# Binder side chains at the acetolactate synthase small subunit

The target was the small subunit of bacterial acetolactate synthase.

Target sequence: MSEKLKYTIIVFTENETGMLSRVVSVFTRRHINVESLTTSKSSMKGIYRFTIVVRVTRDMVEKLVAQLEKQIDVVKAFYYEPDEIVYQEVALYKVPTHIFANSNKVETLIRQHNAKVLMIEPEYIVIEKTGHEHETEALLEELTNIGIYEFVRSGRIAIVKPMERLNKYLASLEEQVNTNGTGH

Starting minibinder sequence: SQAVRDAERTLEEMIRAAAAGDRERLARLLAEAERIFRENPDDIDVNTYFLAAQFVVAMFNGEGDTFRSPFN

Computed backbone of the complex, before any changes:
């Protein structure tokens, strides 16, 4: 009830596009800022995955997951803290080719940030950085100072850590252990 | 707010347009969603509906994750 954390909510659905408005409305009716929204195919045929990032209290994320699970085509919903997942986003930066060609600054930034050149055109170069939000933002700030045409960032993708899943499995076998902010 | 209701309605119309394969209508609705967002840049609910609108267009244009920029 007291502290807000950045939670990752994963929702499995049978209907990808048709469920989008209903899933989104769960958050907007409570005026919850959705920091990231991503969908992808799941490993299960015919099941789609929404990955949603919010900063809320534990009480609120539990309510959100419960409400999502009331939706007709929602199979299951979970929430995770950052230390329970491995997660990334992808960012693309379009920069002028002449700045890249005329200076070592852009090349140095690419190395320092573990980024890579994705394509080179006569007028622009596209740089890719995969990482956490603060990492992609840090490179954006530096490239903005040099010159940038365009920046785009994906939503978060996330996978549950094996150690945290093992710990929860062991806790469920004990039957007396309170959950520590994870679904199921 | 009226902006949030307009954004939600626009998203629902976009979902229907995408289901109908109506590319021209979907393009017009995305422009409307963008206008609502640009007129209300600090409204978190409008922003959420615009994220969803961009996603509908990405889904309509192809399979899997299509990388799209939020507009400024």

All structures and effects on binding were computed, so they are plausible estimates rather than measurements.

## The binder's strand and nearby loop

The first step changed G to S at position 64, a binder loop residue with no consistent target contact. Following this edit, the target was predicted to be bound about as well as by the parent, the best design so far, which was retained. The variant could not be placed reliably, leaving serine's contacts unknown.

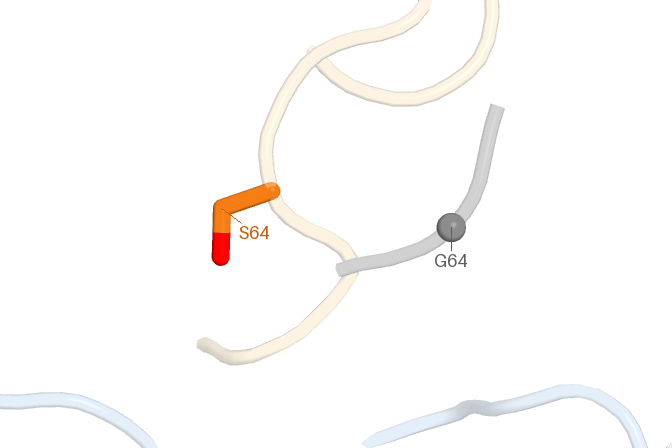
G to S at position 64, overlaid on the parent's pose, with old side chains gray, new ones orange and target residues blue in close-ups, though none is near enough here. Each close-up shows one of several predicted models, with close polar atoms joined by dashes; only those that persist from model to model count as bonds in the text.

The next edit was F to E at position 67, where the binder's strand rested against target S154. For predicted binding, it was detrimental. No dependable pose emerged, but a charged group probably substituted poorly for the ring's nonpolar surface.

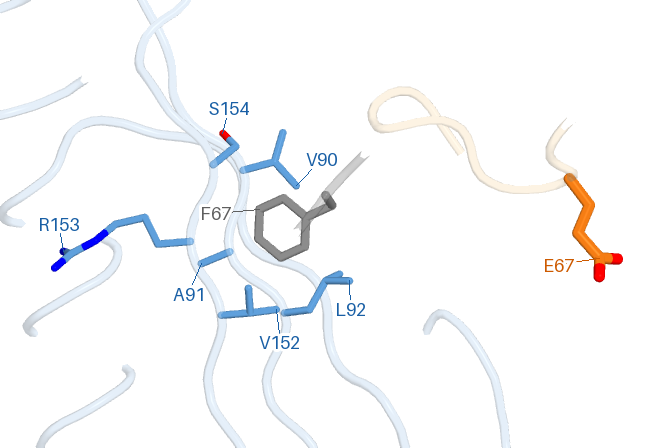
F to E at position 67, overlaid on the parent's pose near target L92, R153 and S154.

## The helical face

Here L to M at position 51 was examined, where leucine in the binder's third helix only grazed target V34. Predicted binding was enhanced, and the variant became the parent. Methionine lay against target L37, suggesting that its longer, flexible chain reached surface that leucine missed. Binder E8 and Y49 also gained hydrogen bonds to target S25.

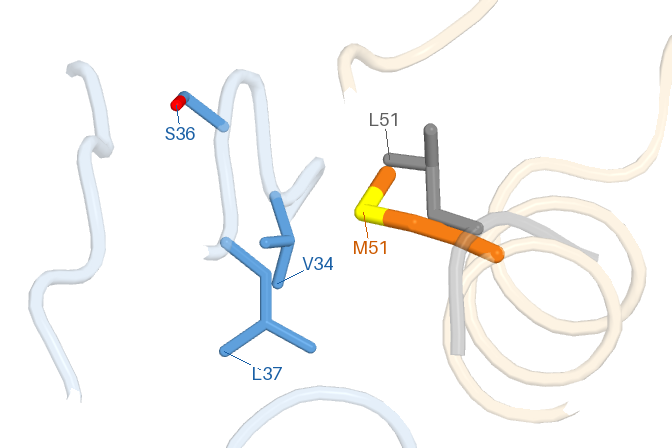
L to M at position 51, with target V34, S36 and L37.

Y to H at position 49 replaced a tyrosine that covered target V24 and T28 and hydrogen-bonded to S25 and T28. Following this edit, the target was expected to be bound less well than by the parent. The pose was uncertain, but the smaller ring presumably could not span the same partners.

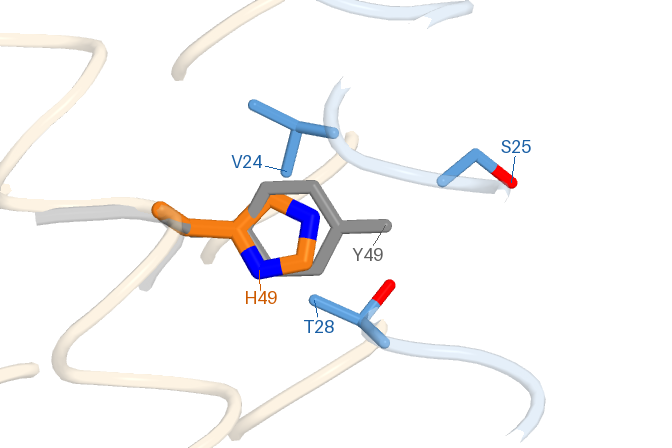
Y to H at position 49, with target V24, S25 and T28.

I to E at position 15 altered the binder's first helix where it touched target T17. For predicted binding, this was beneficial, and the edit was carried forward. In a shifted pose, glutamate lay against target G18 and L20 and hydrogen-bonded to the backbone of G18, L20 and S21, as well as the S21 side chain. Binder E12 lost its own bond to target S21. A target helix begins here, and its exposed backbone NH groups probably suited a negatively charged cap.

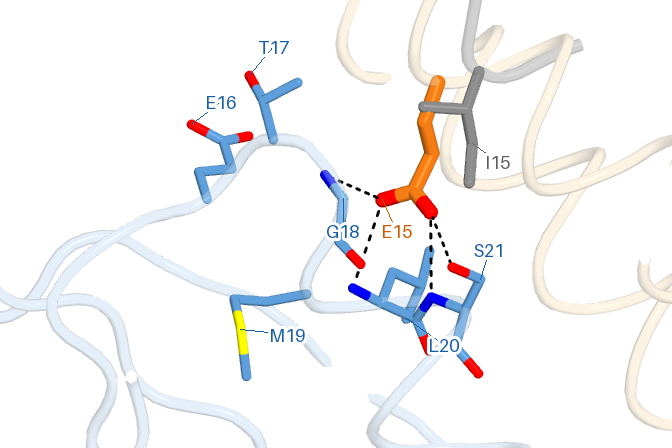
I to E at position 15, with target T17, G18, L20 and S21.

Next, L to Y at position 11 was examined, where leucine sat against target S21. Predicted binding was greatly diminished. No reliable pose was obtained, but the bulky ring may have crowded the target helix beside the glutamate cap.

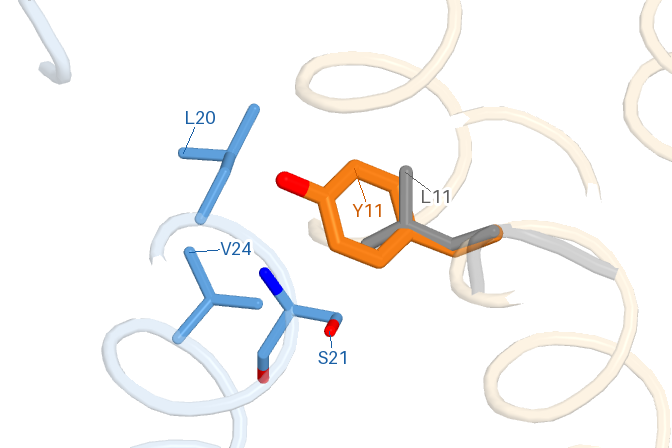
L to Y at position 11, overlaid on the parent's pose near target L20, S21 and V24.

D to K at position 45 replaced an aspartate that touched target T28 and H31 and hydrogen-bonded to the latter. Following this edit, modelled binding was far worse than the parent's. The variant's placement was unresolved. Lysine, long, positive and unable to accept a hydrogen bond through its side chain, was plausibly a poor partner for target H31.

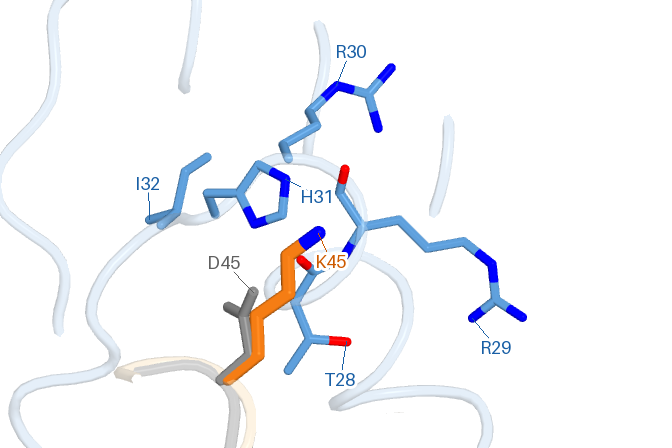
D to K at position 45, overlaid on the parent's pose near target T28, R29, R30 and H31.

E to Q at position 15 exchanged the glutamate bonded to the backbone of target G18, L20 and S21. For predicted binding, the edit was detrimental. Glutamine kept the bonds to target L20 and S21 but lost the one to G18. With both isoleucine and glutamine ranking below glutamate, the site seemed to favor a charged hydrogen-bond acceptor.

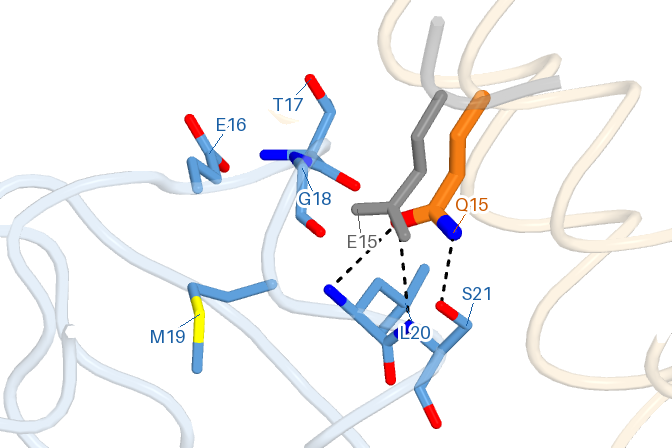
E to Q at position 15, with target G18, M19, L20 and S21.

Here L to N at position 11 was examined, again replacing the leucine against target S21. Computed binding was diminished. Asparagine hardly reached that serine. Together with the tyrosine result, this suggested a preference for a medium-sized nonpolar side chain.

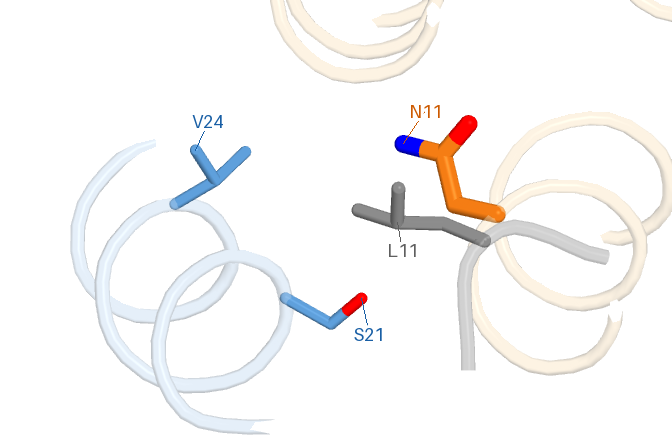
L to N at position 11, with target S21 and V24.

A to V at position 52 enlarged a residue resting on target L20. Following this edit, the target was predicted to be bound less well than by the parent. Valine touched both target L20 and V24, but binder I44, T48 and M51 lost contact with target H31, V24 and L37, respectively. The branched side chain probably acted as a wedge, gaining local contact at its neighbors' expense.

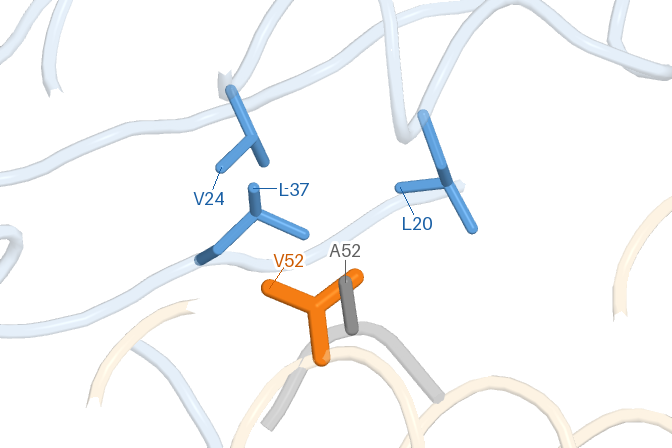
A to V at position 52, with target L20, V24 and L37.

Y to H at position 49 recurred in the parent carrying E15, whose tyrosine still lay over target V24 and T28 and bonded to S25 and T28. For predicted binding, it was again detrimental. Histidine preserved the packing but neither hydrogen bond, and binder E8 lost its bond to target S25. Tyrosine's reach and hydroxyl group therefore appeared to matter.

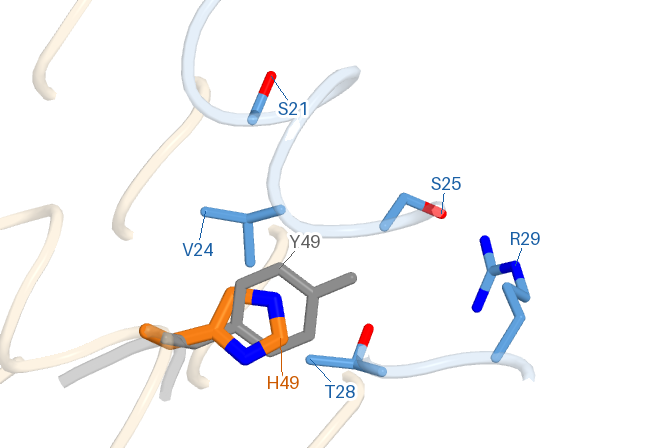
Y to H at position 49, with target S21, V24, S25, T28 and R29.

The next step examined F to G at position 55, where the ring leaned on target L37. Predicted binding was greatly enhanced, and this variant became the parent. Glycine only brushed target L20 and T39, but the binder shifted, bringing its V56 onto target L20 and its M59 onto L20 and T39. Binder E15 and A52 stopped packing against L20. The ring had probably obstructed this seating, enough to outweigh glycine's usual cost to a helix.

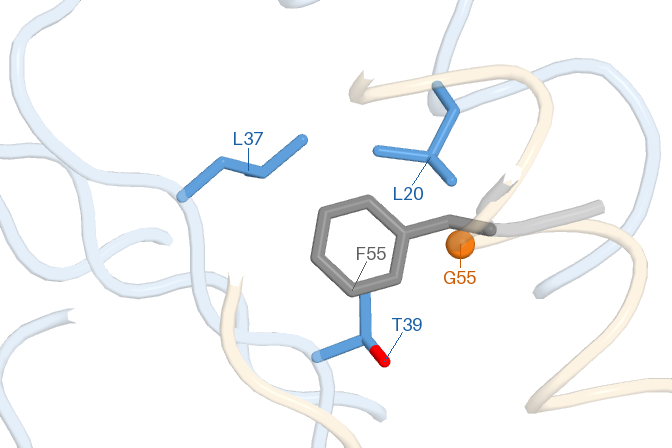
F to G at position 55, with target L20, L37 and T39.

D to N at position 45 neutralized the aspartate that touched target T28 and hydrogen-bonded to H31. Following this edit, expected binding was about equal to the parent's, and aspartate stayed. Asparagine kept both contacts and added a bond to the target T28 backbone, while binder A52 replaced V56 and M59 against target L20. Set beside lysine, this implied that compact size and hydrogen bonding mattered more than negative charge.

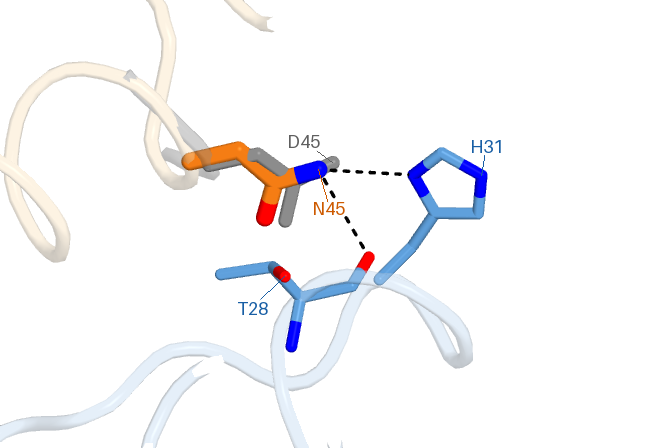
D to N at position 45, with target T28 and H31.

## The loops flanking the binder's strand

G to S at position 64 was repeated in the current parent, where glycine lightly touched target T39 and S40. For predicted binding, it was neutral and was not kept. Serine settled against target S40, and binder M59 reached target Y48. Binder A52 again replaced V56 and M59 against target L20, so gains and losses may have balanced.

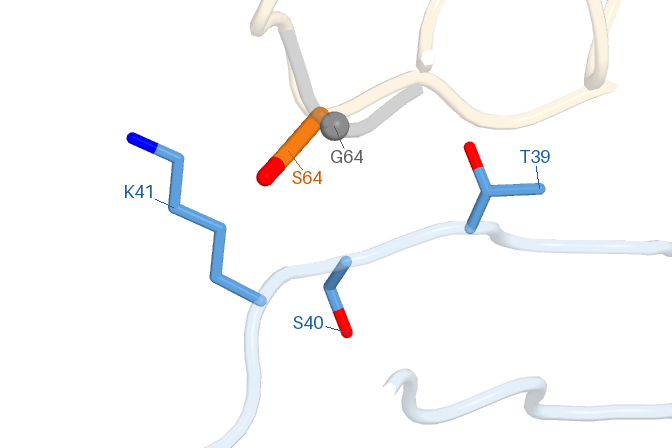
G to S at position 64, with target T39, S40 and K41.

Here S to H at position 69 was examined, where serine hydrogen-bonded to target N33 and lay against E35, pairing with its backbone. Predicted binding was essentially unaffected, and the parent stood. Histidine had no persistent contact, and binder F67 lost its backbone bond to target S36, while binder E15 regained a bond to the target G18 backbone. The contacts did not clearly explain this tolerance.

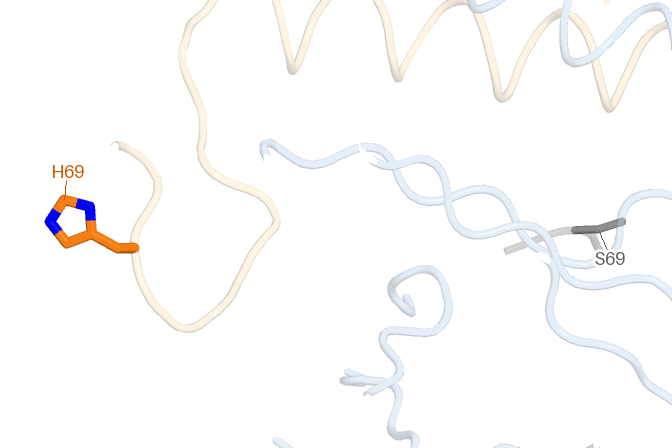
S to H at position 69, with the parent overlaid on the new pose and no target residue near enough to draw.

## The patch around target L20

V to F at position 56 enlarged a side chain lying against target L20. Following this edit, the target was predicted to be bound about as well as by the parent, so valine remained. Phenylalanine kept the contact in a shifted pose. Binder L11 and E15 also met target L20, and E15 bonded to the target G18 backbone. These gains were perhaps offset as binder E15 lost packing against target S21, and binder T48 and A52 left target V24.

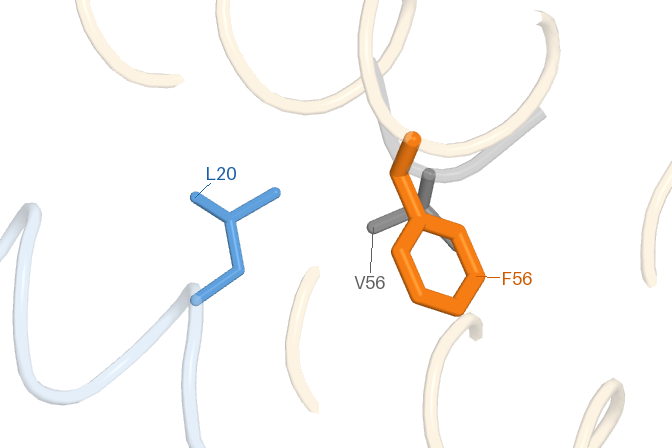
V to F at position 56, with target L20.

## The whole interface

The best design carried L to M at position 51, I to E at position 15 and F to G at position 55. It was predicted to bind far better than the start, with a confidently modelled interface.

Final sequence: SQAVRDAERTLEEMERAAAAGDRERLARLLAEAERIFRENPDDIDVNTYFMAAQGVVAMFNGEGDTFRSPFN

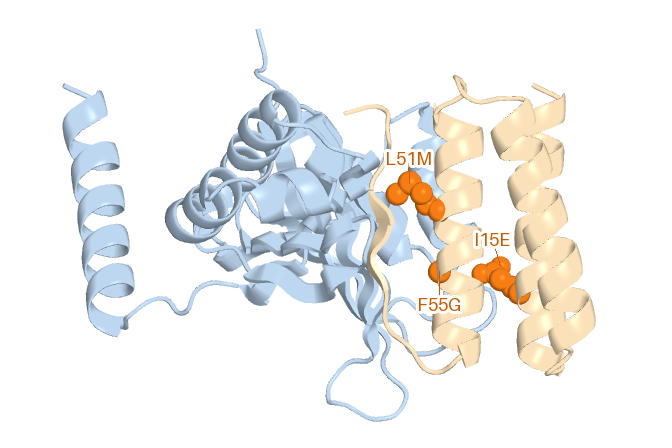
The final complex, with the target pale blue, the binder pale orange and side chains differing from the start as orange spheres.

On the binder's first helix, the predictions favored glutamate at position 15 to cap the target helix at M19 to S21, and a medium nonpolar residue at 11. On its third helix, they favored a compact hydrogen-bonding residue at 45, tyrosine at 49 and flexible methionine at 51. Small residues were preferred at 52 and 55, with nonpolar side chains at 56 and 59 covering target L20.

In the final model, the binder's strand paired with the target backbone through D65 and F67, and its R68 formed salt bridges with target E89 and E133, although only position 67 of these was varied. Binder positions 56, 64 and 69 tolerated the edits tried. The predictions argued most strongly against tyrosine at 11 and lysine at 45, and also against asparagine at 11, glutamine at 15, histidine at 49, valine at 52, glutamate at 67 and keeping the bulky ring at 55.